# Designing a minibinder against a GIY-YIG endonuclease

The target was a GIY-YIG endonuclease, or possibly one domain of it, from a family of DNA-cutting enzymes. Its site combined an exposed β-strand edge with the face of a neighboring helix.

Target sequence: MAAHYVYRVFDRDGRLIYVGCTKNLFGRLRSHEINSWWAYQAARVTSKVYPDKRSGRDAECAAIRSERPRWNLFGRGSREMWTADEYADYVIACLNLSEPMTPYRLTRLQNLARHYRNRFGRELPVPIPESAA

Starting 71-residue minibinder: MLRLRIEIILSGDTVQLNLAPDPDDPDAPLPADFRGRPPLRLRDGTPFTGNQVVPADEAQEILEEIVARDR

This is the structural model for those sequences.
């Protein structure tokens, strides 16, 4: 069994921006530098070591749910419990994915914007694109 | 083994590694010289004391040896 690292990424202001789990901590951090749009914000990482994949994944899941890292897309708990800022952060993270802006993706973003408006009584603080790519 | 917190400050081709006891387990041993083993050494022969700047290309190897020693 291989040890697993559950890590927390913090920005320069000390805000938790990402939680992950990996067998190779520095390899994963390097992958984030190449592939993750938020990597330029990272200033500090903490990690704990777990004896196997299951214990690492369980700790990762619990941390994401309870600590609500700003940029994790999945596992941040019930959307109905999010603040306006947490909801907006979720939309920002979705917008920054490197995927093409397909009509399907655009529709999902527009639906998120409508739900935000309905729930919080104001527009998202970021624009949603008008047309698909 | 699960009693370590690893803190990393990223700085180009080097990283600051800090090892500390898990704050949720204050009895966790410190990793740098625990269990009577000789200190872990970097490739240049410098002893790893648990709180220092190391080359980024050595950092994973250092972590893996610390984890191996904790078993």
């Amino acid at each position: 069994m291989a040890a697993h690292y559950v890590y927390r990424v913090f920005d320069r202001d000390g805000r938790l921006i990402y939680v992950g789990c990996t067998k190779n901590l520095f390899g994963r951090l390097r992958s984030h530098e190449i592939n993750s749009w938020w990597a330029y914000q990272a200033a500090r990482v903490t990690s704990k070591v777990y004896p196997d994949k299951r214990s690492g994944r369980d700790a990762e899941c619990a941390a994401i749910r309870s600590e609500r890292p700003r940029w994790n897309l999945f596992g941040r708990g019930s959307r109905e419990m999010w603040t306006a800022d947490e909801y907006a952060d979720y939309v920002i993270a979705c917008l920054n994915l490197s995927e093409p802006m397909t009509p399907y993706r655009l529709t999902r973003l527009q639906n998120l914007a409508r739900h935000y408006r309905n729930r919080f009584g104001r527009e998202l603080p970021v624009p949603i694109p008008e047309s698909a790519a | 083994m699960l009693r370590l917190r690893i803190e990393i400050i990223l700085s180009g081709d080097t990283v600051q590694l800090n090892l500390a006891p898990d704050p949720d387990d204050p009895d966790a041993p410190l990793p740098a010289d625990f269990r009577g083993r000789p200190p872990l050494r970097l490739r240049d022969g410098t002893p790893f004391t648990g709180n220092q700047v190391v080359p980024a290309d050595e950092a994973q190897e250092i972590l893996e040896e610390i984890v191996a020693r904790d078993r």

The target's strand ran from Ala43 to Tyr50, with Tyr5 nearby, and its helix presented Leu25 and Phe26. Nothing was tested at the bench, so all structures and effects on binding are model predictions. Every mutation was made in the binder and judged against the parent sequence, meaning the best design up to that point.

## The binder's helix and first strand

The first trial changed leucine 63 to valine, and predicted binding was improved. This helix position had touched the target's Tyr5, Leu25 and Phe26, and the shorter valine kept only the two aromatics. The binder's Gln60 gained a hydrogen bond to the target's Arg30, while the first strand lost some packing. These contacts did not clearly explain the gain, but Val63 entered the parent sequence.

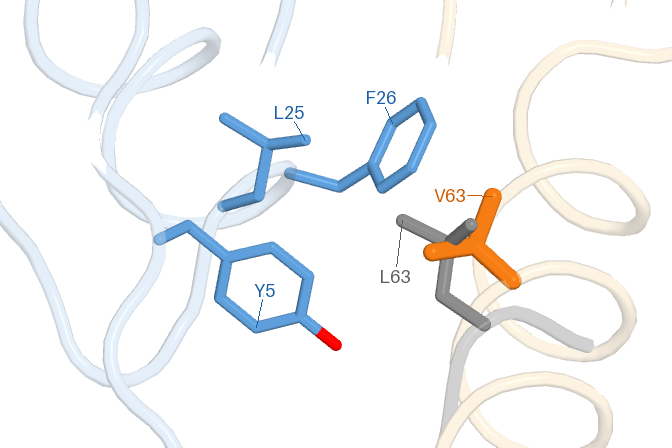
Leucine 63 to valine beside the target's Tyr5, Leu25 and Phe26, with the old side chain gray, the new one orange and target residues blue. These views use one predicted model apiece and draw its polar contacts as dashes; a bond that most other predictions lack is treated as absent in the text.

Next came isoleucine 8 to phenylalanine, aspartate 24 to glutamine and glutamine 60 to isoleucine, together predicted to be severely damaging. The model could not place the binder reliably. Ile8 had lain against the target's Phe26, and loop residue Asp24 had paired with the target's Lys48. Crowding, lost charge or the loss of Gln60's hydrogen bond could each have contributed.

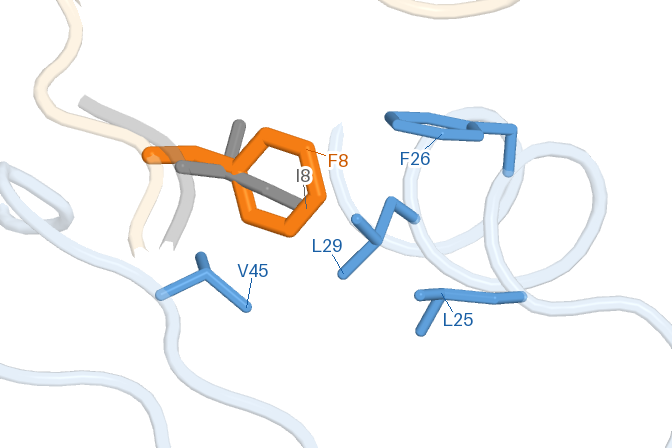
Isoleucine 8 to phenylalanine near the target's Leu25, Phe26, Leu29 and Val45.

Arginine 5 to leucine, aspartate 22 to tryptophan and glutamine 60 to phenylalanine made a far poorer predicted binder, with no dependable binding mode. Arg5 had rested on the target's Thr46, and Asp22 had formed a salt bridge with its Lys48. The aromatic replacements could reproduce neither that bridge nor Gln60's hydrogen bond.

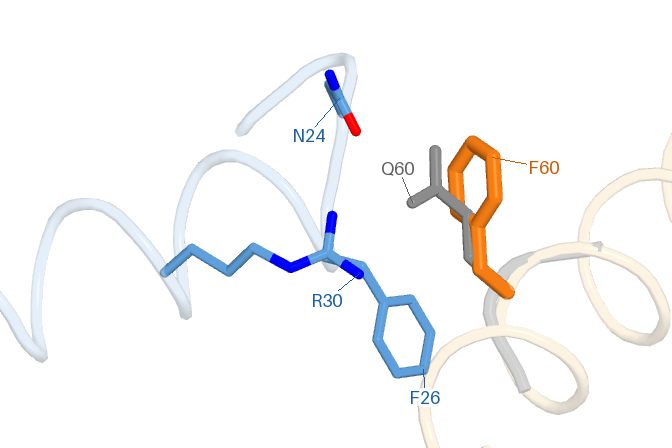
Glutamine 60 to phenylalanine near the target's Asn24, Phe26 and Arg30.

## The paired strands and their flanks

With leucine 4 to glycine alone, predicted binding was reduced. Both versions of this loop residue only grazed the target's Ser47 and Lys48. However, the binder's Arg5 lost the target's Thr46, and its Asp24 lost the bridge to Lys48, suggesting an indirect effect.

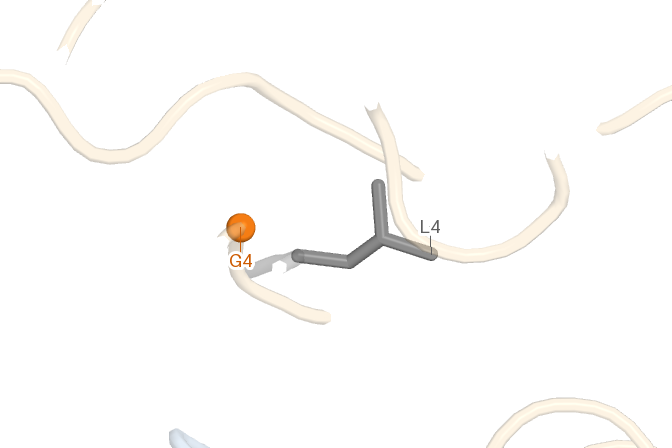
Leucine 4 to glycine, with no target residue close enough to draw.

Changing glutamate 7 to aspartate was computed to be strongly unfavorable. In the first strand, glutamate had packed against the target's Arg44 and Thr46 and formed a salt bridge with Arg44. Aspartate, one methylene shorter, lost that bridge, and the binder's Leu10 lost a backbone hydrogen bond to the target's Ala43. In this background, the shorter reach may have loosened the strand pairing.

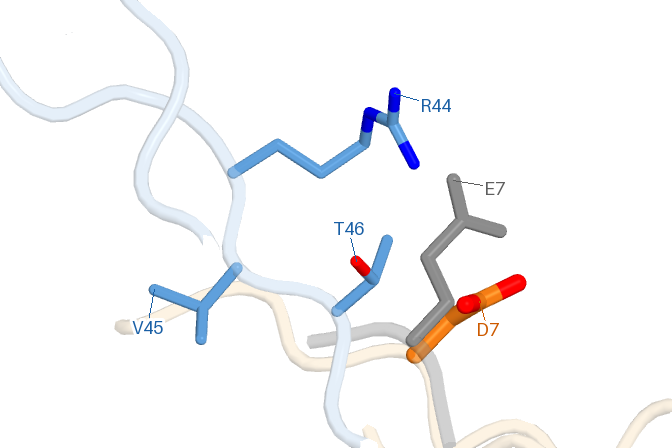
Glutamate 7 to aspartate beside the target's Arg44, Val45 and Thr46.

The combination of isoleucine 8 to valine, isoleucine 9 to threonine and valine 67 to tyrosine was predicted to impair binding greatly. The complex became too uncertain to read. The originals had covered the target's Phe26, Arg44 and Tyr5/Val49, respectively, so thinner strand packing or extra bulk on the helix might have been responsible.

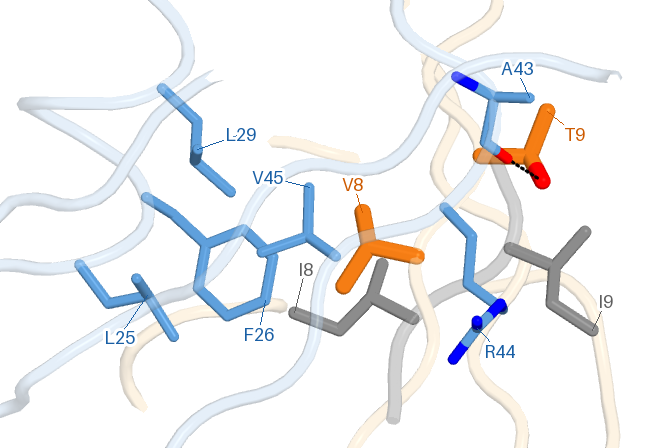
Isoleucine 8 to valine and isoleucine 9 to threonine near the target's Phe26, Arg44 and Val45.

Predicted binding was reduced by leucine 4 to methionine, valine 67 to isoleucine and arginine 71 to asparagine. Met4 stayed peripheral, and Asn71 gave up a faint contact with the target's Ala3. Ile67 retained the target's Tyr5 but lost Val49, so a larger side chain did not mean more packing.

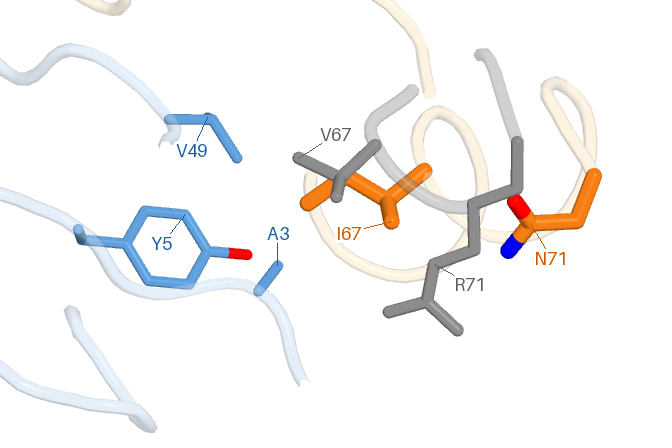
Valine 67 to isoleucine and arginine 71 to asparagine near the target's Ala3, Tyr5 and Val49.

Isoleucine 6 to valine, glutamate 64 to valine and aspartate 70 to arginine were jointly computed to be very unfavorable. No convincing complex emerged. Ile6 had touched the target's Tyr5 and made a backbone hydrogen bond with its Ser47, whereas the two helix acids had made little or no contact. Trimming Ile6 was one possible cause, and altering the helix's charge was another.

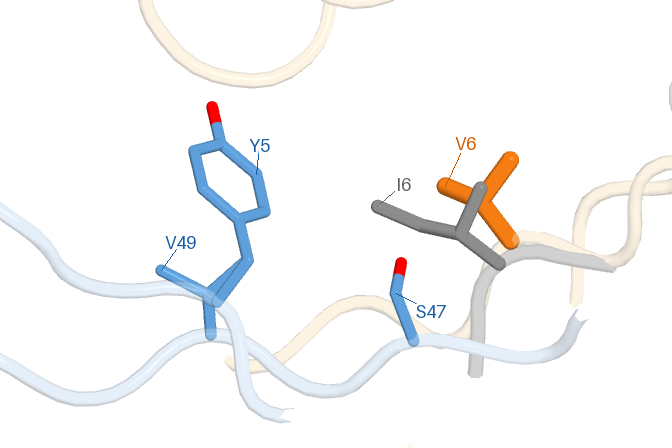
Isoleucine 6 to valine beside the target's Tyr5, Ser47 and Val49.

A trial of isoleucine 8 to valine, aspartate 22 to asparagine and glutamine 60 to asparagine gave a much poorer predicted binder, whose position was unresolved. Although each mutation was conservative, together they shortened two side chains touching the target's Phe26 and removed a charge facing its Lys48.

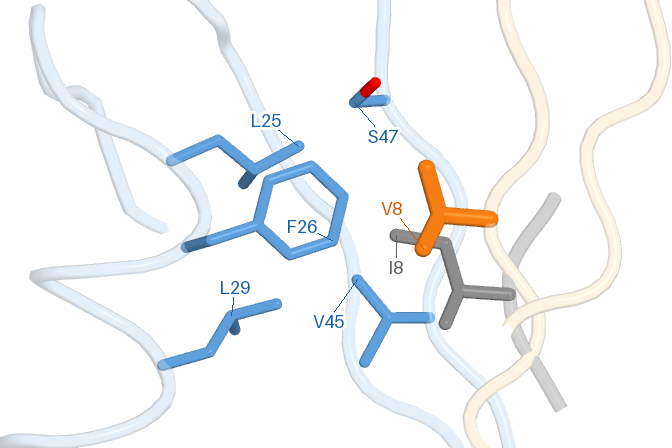
Isoleucine 8 to valine near the target's Leu25, Phe26 and Val45.

## Around the target's Phe26 and Tyr5

Glutamate 7 to aspartate, glutamine 16 to leucine and valine 63 to leucine were together predicted to be advantageous. Here Asp7 did form the salt bridge with the target's Arg44, and Leu63 regained its Leu25. The binder's Gln60 traded the target's Arg30 for Asn24, while position 16, in the second strand, remained out of contact. Both Asp7 and Leu63 had fared worse in earlier comparisons, so context evidently mattered and no single mutation could be credited. All three were carried into the parent sequence.

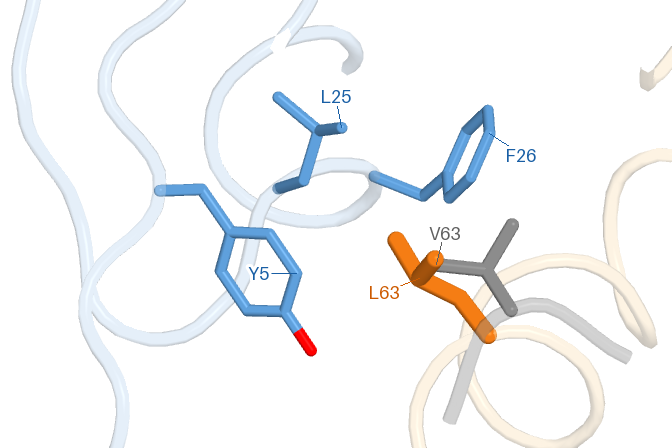
Valine 63 to leucine beside the target's Tyr5, Leu25 and Phe26.

After leucine 2 to isoleucine, aspartate 24 to alanine and glutamine 60 to arginine, predicted binding was sharply reduced and the docking was unreliable. Leu2 had touched the target's Val49, and Asp24 had bridged to its Lys48. Gln60 had hydrogen-bonded to the backbone of the target's Leu25 and Phe26, near the start of a helix, where a positive arginine may fit poorly.

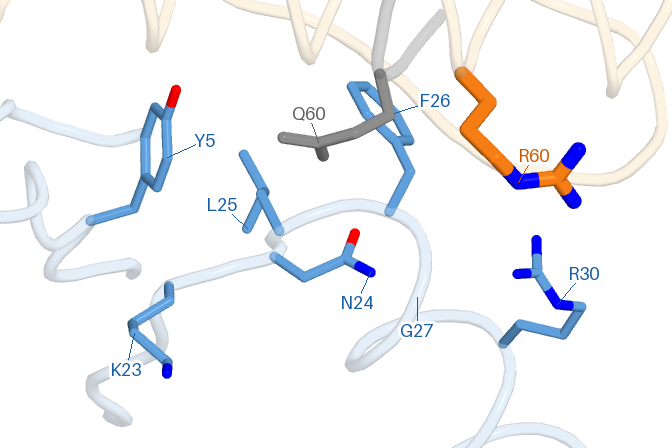
Glutamine 60 to arginine, laid onto the earlier design's pose, near the target's Asn24, Leu25, Phe26 and Arg30.

Isoleucine 6 to serine, leucine 10 to phenylalanine and leucine 63 to lysine were predicted to be highly damaging. The model found no secure arrangement. Ile6 and Leu63 had both packed against the target's Tyr5, so polar replacements plausibly spoiled a hydrophobic patch, though the larger residue 10 could also have mattered.

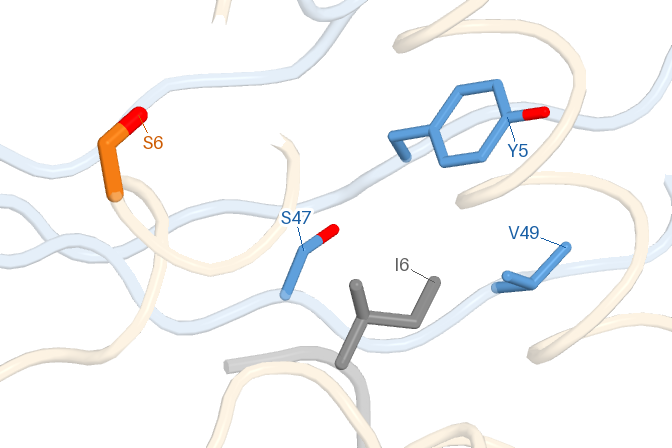
Isoleucine 6 to serine, laid onto the earlier design's pose, near the target's Tyr5, Ser47 and Val49.

Another trial combined leucine 2 to asparagine, leucine 10 to phenylalanine and leucine 17 to isoleucine, and was computed to be strongly unfavorable. Its interface could not be trusted. Asn2 removed a hydrophobic partner for the target's Val49. Leu10 and Leu17 had only brushed the target, so their replacements might have disturbed the binder's own packing.

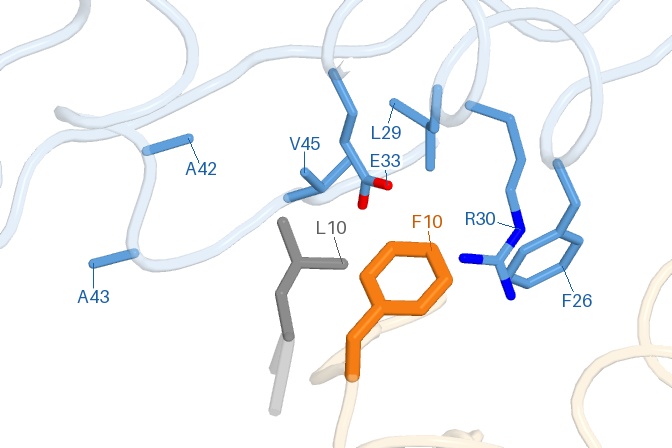
Leucine 10 to phenylalanine near the target's Phe26, Leu29, Ala43 and Val45.

Predicted binding was greatly reduced with leucine 17 to histidine, aspartate 22 to glutamate and leucine 63 to alanine, and no clear pose remained. Glu22 preserved the charge facing the target's Lys48, but His17 added polarity near its Phe26. Ala63 was probably too small to cover the target's aromatics as leucine or valine had.

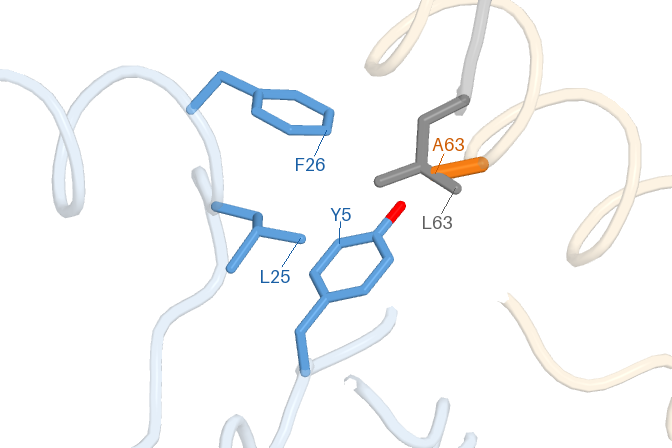
Leucine 63 to alanine beside the target's Tyr5, Leu25 and Phe26.

Valine 15 to alanine, leucine 17 to phenylalanine and alanine 59 to aspartate yielded a far poorer predicted binder, again without a settled placement. All three positions had bordered the target's Phe26. A gap, added bulk and a carboxylate could each have been costly around that nonpolar ring.

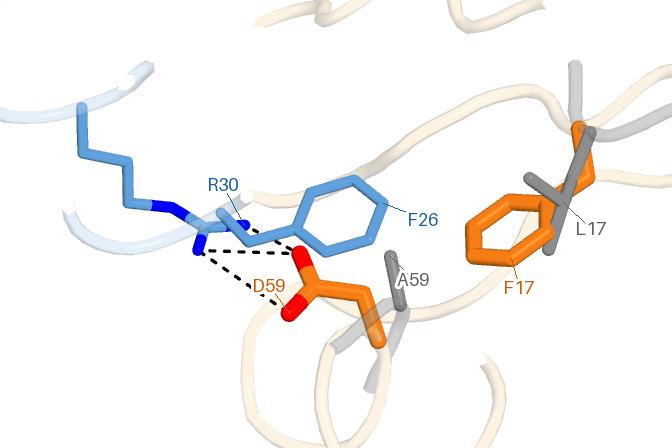
Alanine 59 to aspartate and leucine 17 to phenylalanine near the target's Phe26 and Arg30.

## The binder's loops and helix face

On its own, phenylalanine 34 to leucine was predicted to impair binding. Neither residue at this loop position made lasting contact with the target. The binder's Val67 lost the target's Tyr5, but the contacts did not show why.

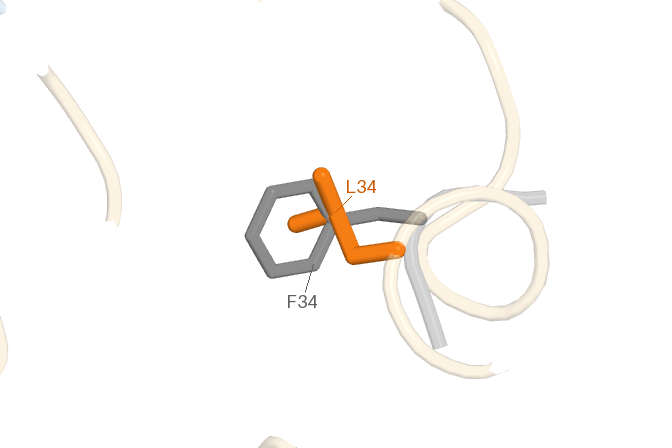
Phenylalanine 34 to leucine, with no target residue close enough to draw.

The single mutation alanine 59 to phenylalanine was predicted to be severely damaging, leaving no credible complex. Alanine's methyl group had sat directly against the target's Phe26, which suggested that the helix had no room there for a ring.

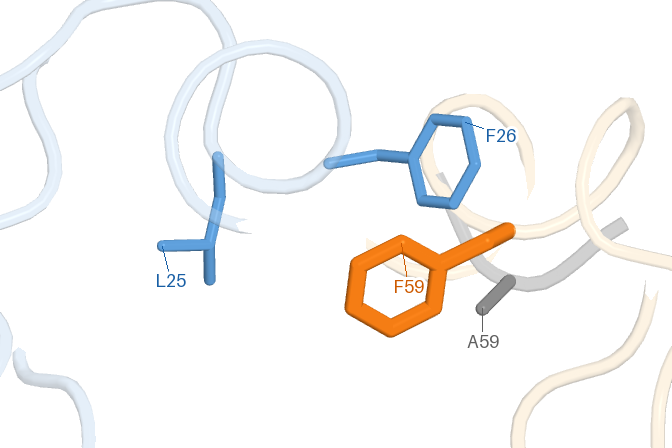
Alanine 59 to phenylalanine beside the target's Leu25 and Phe26.

With leucine 4 to glycine, aspartate 33 to serine and phenylalanine 34 to leucine, predicted binding was improved. Gly4 only skimmed the target's Ser47 and Lys48, and residues 33 and 34 stayed out of contact. The binder's Leu2 and Ile6 even lost the target's Val49 and Tyr5, respectively, so the contacts did not explain the gain. Gly4 and Leu34 had each been unfavorable alone, and Ser33 was never tested separately. All three were kept.

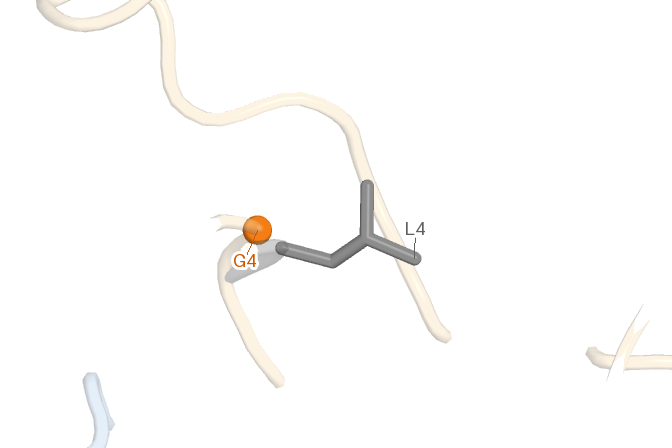
Leucine 4 to glycine, with no target residue near enough to be shown.

## The whole interface

That last variant was the best overall, a far better predicted binder than the start, with a confidently modelled interface. It carried Gly4, Asp7, Leu16, Ser33 and Leu34, with position 63 back to leucine.

Final sequence: MLRGRIDIILSGDTVLLNLAPDPDDPDAPLPASLRGRPPLRLRDGTPFTGNQVVPADEAQEILEEIVARDR

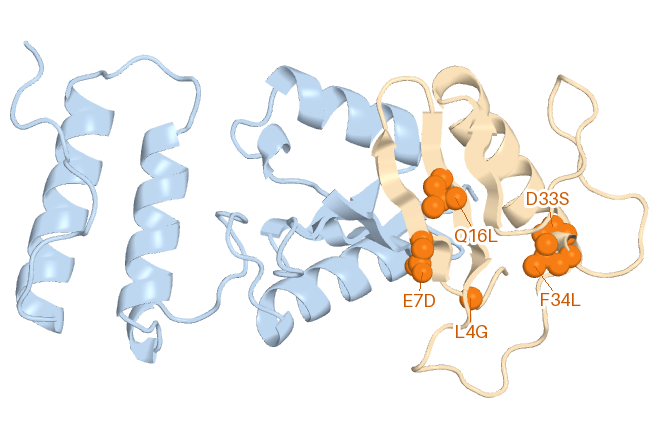
The final complex, with the target pale blue, the binder pale orange and side chains that differ from the start as orange spheres.

The predictions favored a binder strand paired with the target's edge, through backbone hydrogen bonds from Ile6 and Ile8 to the target's Ser47 and Val45. They also favored enclosing the target's Phe26 with the binder's nonpolar Ile8, Leu10, Val15 and Leu63, plus a small alanine at 59. Leucine or valine at 63 and valine at 67 suited the target's Tyr5.

Among polar contacts, the favored designs kept Gln60 hydrogen-bonded at the target's helix, and Asp22 and Asp24 facing its Lys48, although these were only ever mutated alongside other positions. The predictions argued most directly against bulk at 59, and more tentatively against charged or much smaller residues in the hydrophobic patch. Mutations at 4, 7 and 34 depended on their background and were best judged in combination.